Engineer: The target is the CATRA system-associated protein from Micromonospora.

Target sequence: MPDHSLPVDLLDDLRNVLDDMDVWRLDPGGWADIDTLLERVAASLAAGATHEFRDAVADLEWSGPTKVKSADSGATGRQPPKIREKVTRLKDTLESPKQSGQGKPSGESGGR

Starting minibinder: SSLFIKIVKKVLKPLVDELVKEAKKGKITRREGRRILKSNQDFFLSLVDDPELQKEVEKEAKKALKEFLDKLDEN

Predicted structure:
Amino acid sequence: MPDHSLPVDLLDDLRNVLDDMDVWRLDPGGWADIDTLLERVAASLAAGATHEFRDAVADLEWSGPTKVKSADSGATGRQPPKIREKVTRLKDTLESPKQSGQGKPSGESGGR
Amino acid sequence: SSLFIKIVKKVLKPLVDELVKEAKKGKITRREGRRILKSNQDFFLSLVDDPELQKEVEKEAKKALKEFLDKLDEN
Repeated sequence: MPDHSLPVDLLDDLRNVLDDMDVWRLDPGGWADIDTLLERVAASLAAGATHEFRDAVADLEWSGPTKVKSADSGATGRQPPKIREKVTRLKDTLESPKQSGQGKPSGESGGR
Repeated sequence: SSLFIKIVKKVLKPLVDELVKEAKKGKITRREGRRILKSNQDFFLSLVDDPELQKEVEKEAKKALKEFLDKLDEN
């Protein structure tokens, strides 16, 4: 169907990076970089821009902590609430658009 | 120091070509190629303590990453 705008492998890459981020500890500058990259991911996902999405996800993955420089020289922390909100929206988007979805679901009888 | 960066470039350029070749054959995935390139970045970073050299290593490794992805997406 014409609604597949991004390869499944790239979407899977994003999901893996987002899951990894749950345990990342970065200084505030690192999280600011992540914030910018998440905006690029969201924009490219919405536009179906495969090249930009590929690059943004790769850059996001690349921005994670490294074991070689684990000698913490500054205050690091878990993902801030602003980042968590963006991660949640992206994960919801990855789950919501049904790749097997032909047309709109009908007969929704109950919410939760 | 500039000699060290020349060595980094000399290692990364043929590595990118090899990874593209293996990925197009299906011997490695795109993610595995990215991981190998990041492992090489981390290795070179472990060899230097100078923050300016570390920034240059990161620049070269990220350039290699983008070349890998670009070449893999080309026919």

Analyst: All structures and binding outcomes here are computed predictions, not measurements.

Engineer: Binder D42, on helix 2, only grazes target T66 and V68. What does D42E do to affinity?

Analyst: It raises predicted affinity, making this mutant the best design so far. E42 rests against target T66, probably because the extra methylene reaches that loop more easily. Binder R34 also settles against target E61.

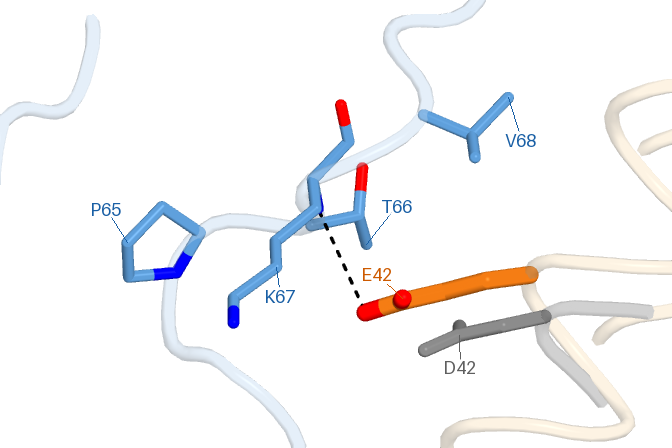
D42E, with the old side chain gray, the new one orange, and target P65, T66, K67 and V68 blue. In every panel, a dashed line is a polar contact in that particular model; the text follows the consensus of the predictions, so the two can differ.

Engineer: Binder R30, on helix 2, contacts target D9 and pairs with D13, while L65, on helix 3, lies against target A58 and W62. Is R30M+L65Y worth it?

Analyst: Probably not; binding is predicted to fall sharply. Y65 keeps those contacts and hydrogen-bonds to target E61, but M30 has no lasting partner. Lost charge beside an acidic patch or tyrosine's bulk could be responsible.

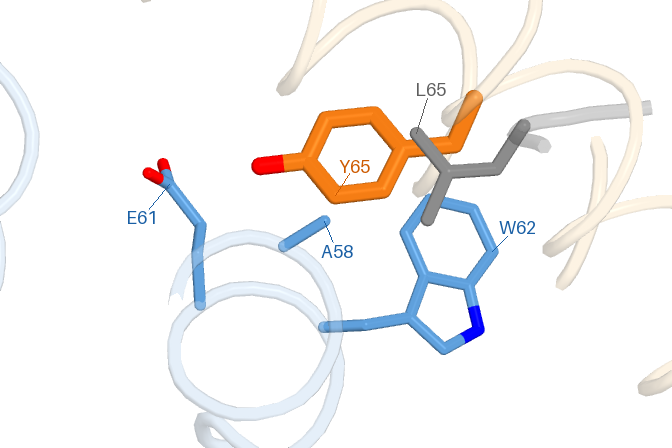
L65Y beside target A58, E61 and W62.

Engineer: Binder E18, on helix 1, and F43, on helix 2, make no stable target contact. In what direction, if any, would E18R+F43Y move binding?

Analyst: Predicted binding stays about level, so neither is kept. Neither new side chain engages the target. Binder R30 and R31 lose contacts with target D13, N16 and D20, at no apparent cost.

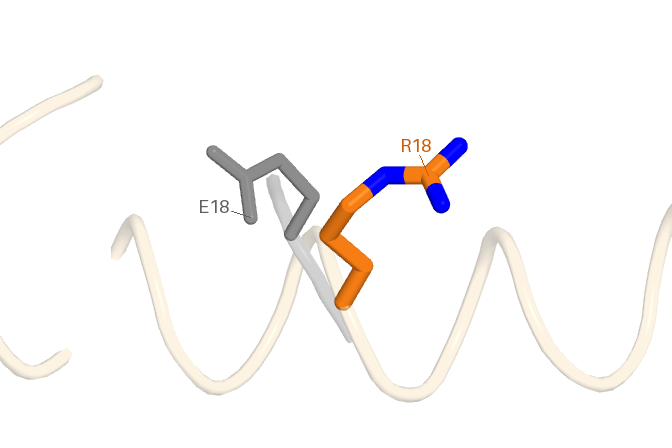
E18R, with no target residue near enough to draw.

Engineer: On binder helix 3, A61 touches target W62 and D73 forms a salt bridge with target R54. Does A61M+D73Q reduce affinity?

Analyst: Yes, predicted affinity drops steeply. M61 only brushes target W62, and Q73 meets target R54 with a hydrogen bond in place of the charge pair. Methionine may be too large there, or the charge may matter; this mutant cannot separate the two.

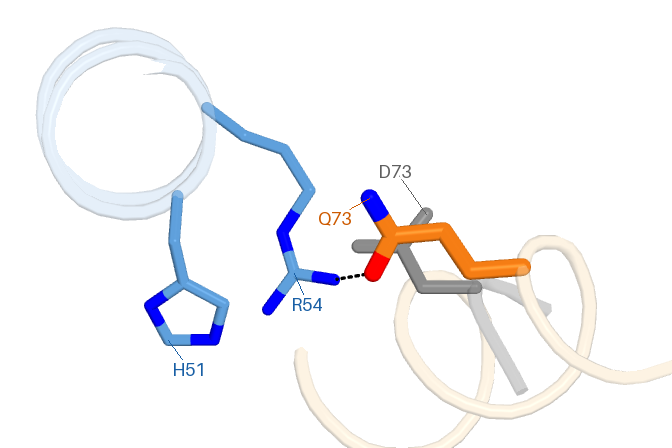
D73Q near target H51 and R54.

Engineer: Binder Q41, on helix 2, lies against target W62 and hydrogen-bonds to it. Would Q41Y compromise the binder's hold?

Analyst: Unlikely; the modelled hold is about the same, and Q41 stays. Y41 touches target W62 without the hydrogen bond, suggesting that bond is dispensable. Binder R30 and K62 also lose salt bridges without evident penalty.

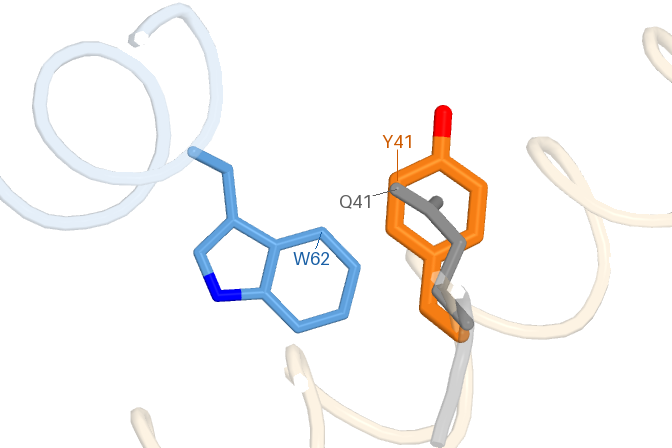
Q41Y beside target W62.

Engineer: Binder L37, on helix 2, touches target W62, while K66, on helix 3, touches target D55 and pairs with D59. What does L37D+K66H do to affinity?

Analyst: It reduces predicted affinity. D37 scarcely reaches target W62, and H66 keeps target D55 but only hydrogen-bonds to D59. Both are plausible costs, since a carboxylate covers an aromatic ring poorly and histidine is mostly uncharged.

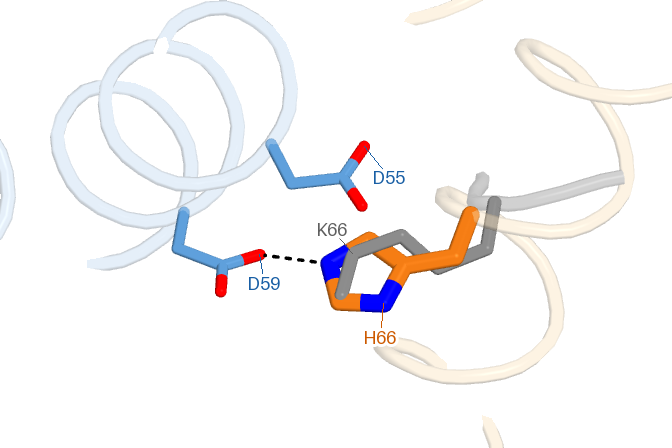
K66H with target D55 and D59.

Engineer: Binder D70, on helix 3, forms a salt bridge with target R54. Is D70N worthwhile?

Analyst: Not for binding; little change is expected, so D70 remains. N70 hydrogen-bonds to target R54, which may suffice while binder D73 supplies a negative charge nearby.

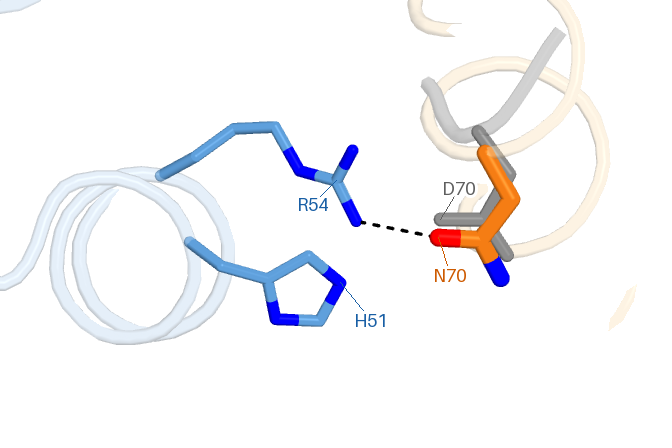
D70N near target H51 and R54.

Engineer: Binder R31, on helix 2, rests on target N16 and pairs with D20. Which way, if any, would R31Y move binding?

Analyst: Far downward, in the prediction. Y31 only skims target D20 and E61, and binder K66 loses its bridge to target D59. This acidic patch probably needs a long, positive side chain.

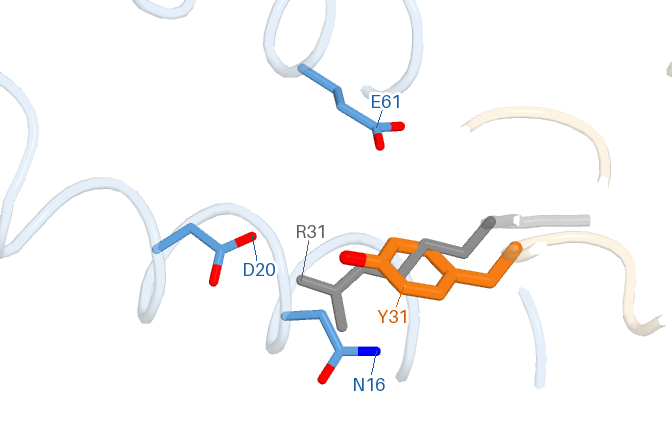
R31Y with target N16, D20 and E61.

Engineer: Binder P14, on helix 1, has no regular target contact, and K62, on helix 3, pairs with target D59. Does P14I+K62Y reduce affinity?

Analyst: No, predicted affinity increases, and both join D42E in the best design so far. Y62 hydrogen-bonds to target D59 and lies against it and W62, while binder K66 gains a bridge to target D55. I14 stays off the interface. The ring may improve packing, or removing proline may steady helix 1; neither substitution is isolated.

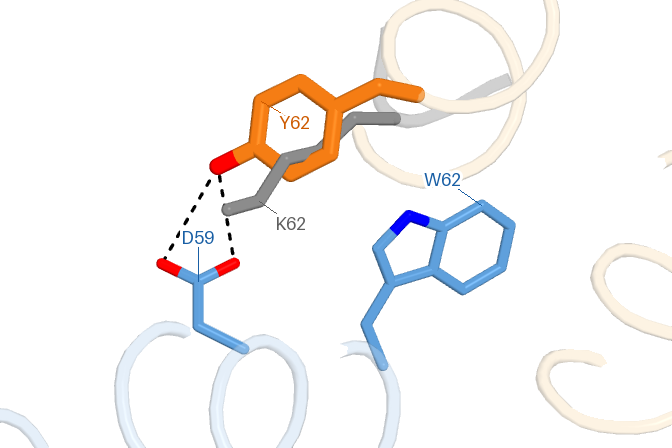
K62Y beside target D59 and W62.

Engineer: Binder E42 now touches and hydrogen-bonds to target T66, and binder D70 still pairs with target R54. Would E42Y+D70E compromise the hold?

Analyst: Yes, the predicted hold weakens greatly. Y42 lies along target T66 and V68 without the hydrogen bond, and E70 hardly meets target R54. Either loss could matter, and keeping a charge evidently does not guarantee keeping its salt bridge.

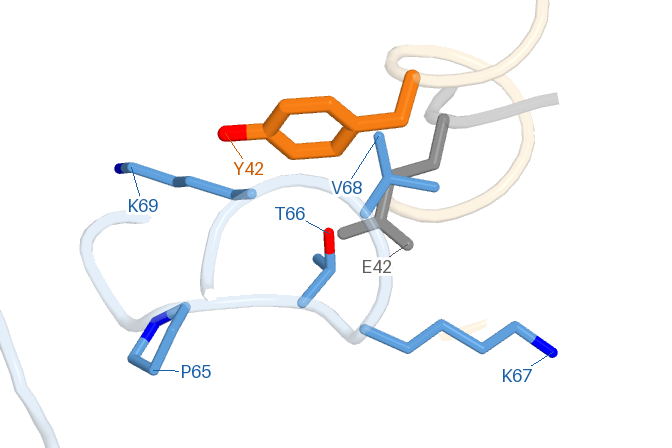
E42Y by the target loop from P65 to K69.

Engineer: On binder helix 2, R35 bridges target D20 and E61, while K38 lies against target W62 and hydrogen-bonds to its backbone. What does R35K+K38L do to affinity?

Analyst: It cuts predicted affinity severely. K35 loses both bridges and just grazes target E61. L38 still touches target W62, but its side chain cannot donate a hydrogen bond. Arginine's broad charged group may be needed to span two acids, though either substitution could explain the fall.

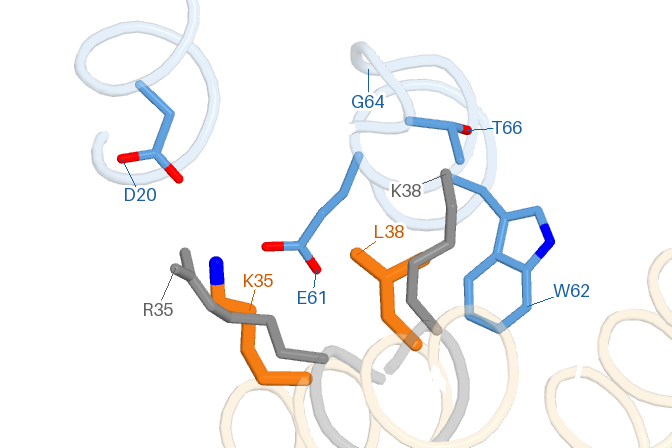
R35K+K38L with target D20, E61 and W62.

Engineer: Binder R31 and R35 both pair with target D20 and E61, and R31 also hydrogen-bonds to the backbone of target N16. Is R31H+R35N worth making?

Analyst: Probably not; a large loss of binding is predicted. H31 retains just a hydrogen bond to target E61, which N35 scarcely reaches. Shorter, largely neutral side chains seem unable to replace this charged network.

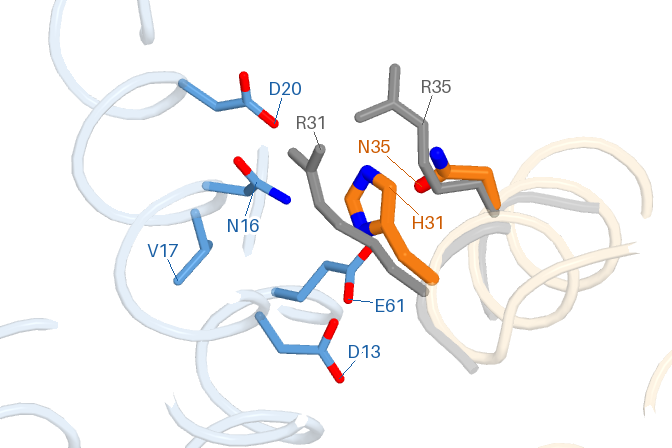
R31H+R35N near target N16, D20 and E61.

Engineer: Binder R34, on helix 2, bridges target D13 and E61 and touches A58. Binder L69, on helix 3, meets target R54 through packing and a backbone hydrogen bond. Where would R34V+L69K take binding?

Analyst: Steeply downward, as modelled. V34 makes only glancing contact, while the binder's new K69 takes over the bridges to target D13 and E61 but loses the backbone bond. Supplying the charge from another helix apparently cannot make up for what the pair removes.

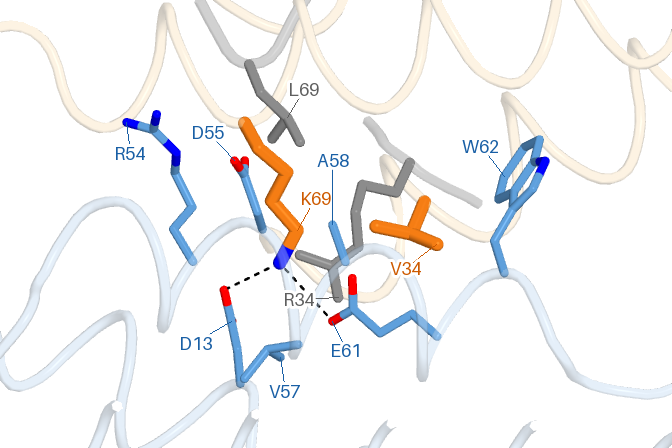
R34V+L69K with target D13, R54, A58 and E61.

Engineer: Binder Y62 contacts target D59 and W62, and binder D70 pairs with target R54. Does Y62N+D70Y reduce affinity?

Analyst: Yes, computed affinity decreases greatly. N62 keeps the hydrogen bond to target D59 and touches W62, but no longer packs against D59. Y70 trades the salt bridge for packing against target H51 and R54 and a hydrogen bond to H51. The smaller side chain at 62 or the bulk at 70 may be responsible; charge loss alone seems unlikely, given D70N.

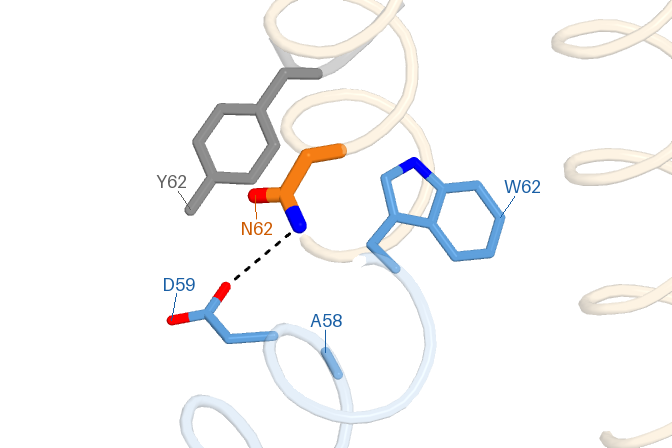
Y62N beside target A58, D59 and W62.

Engineer: Binder D73 touches target R54 and forms a salt bridge with it. Would D73E compromise the hold?

Analyst: Yes, the hold is predicted to loosen. E73 keeps both interactions and adds a hydrogen bond to target H51, while binder R30 shifts from target L10 toward D13. These contacts do not explain the decline.

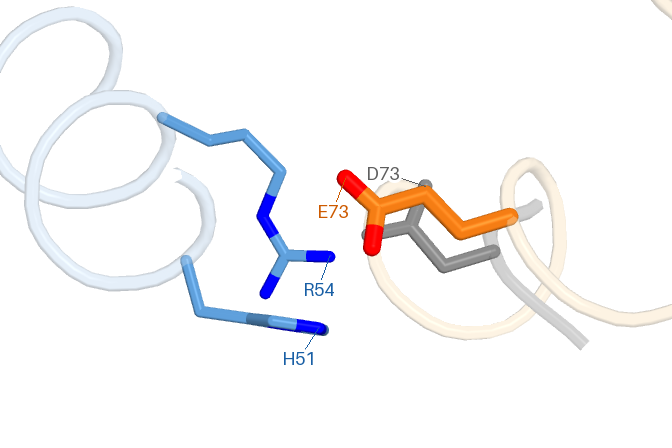
D73E near target H51 and R54.

Engineer: On binder helix 3, Q54 has no consistent target partner and L65 touches target W62. What does Q54F+L65M do to affinity?

Analyst: It raises predicted affinity, and both enter the best design so far. F54 lies against target K69, and M65 contacts target A58 as well as W62. The ring may cover the lysine's hydrocarbon stem, and flexible methionine may fit more snugly, but their shares are unknown.

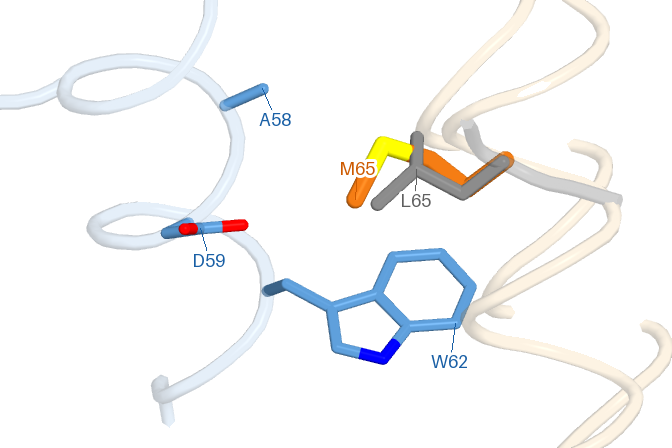
L65M beside target A58, D59 and W62.

Engineer: In this new background, binder D73 still pairs with target R54. Is D73E worth it here?

Analyst: Probably not; binding is again predicted to fall. E73 keeps the bridge and reaches target H51, while binder L69 loses its packing against target R54. The repeated decline suggests that aspartate's shorter reach suits this position.

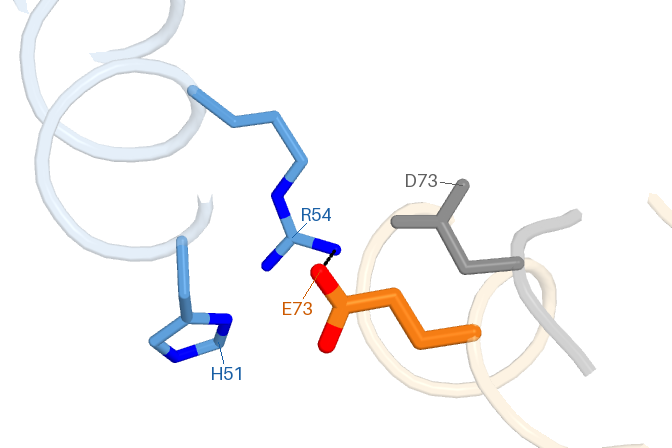
D73E with target H51 and R54.

Engineer: Which design is best overall?

Analyst: The one carrying P14I+D42E+Q54F+K62Y+L65M. It is predicted to bind far better than the start, with a confidently modelled interface.

Final sequence: SSLFIKIVKKVLKILVDELVKEAKKGKITRREGRRILKSNQEFFLSLVDDPELFKEVEKEAYKAMKEFLDKLDEN

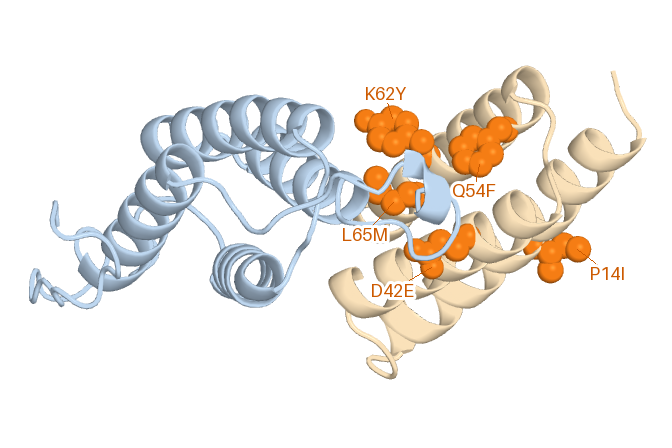
The final complex, with the target pale blue, the binder pale orange and side chains that differ from the start as orange spheres.

Engineer: What does this target want from a binder?

Analyst: The predictions favor close packing around target W62, flanked by complementary charges. Binder L37, K38, Q41, A61, Y62 and M65 surround that tryptophan, with a small residue at 61, an aromatic at 62 and a flexible nonpolar one at 65. Binder E42 and F54 extend the interface to target loop residues T66 and K69.

They also favor arginines at binder 30, 31, 34 and 35, facing target D9, D13, D20 and E61, and lysine at 66, facing target D55 and D59. Around target R54, they favor binder L69, aspartate at 73, and aspartate or asparagine at 70.

The clearest things to avoid are tyrosine at binder 31 and glutamate at 73. Paired substitutions, where blame is less certain, also argue against shortening the arginines, putting an acid at 37, giving up the lysines at 38 and 66, or adding bulk at 61 and 70.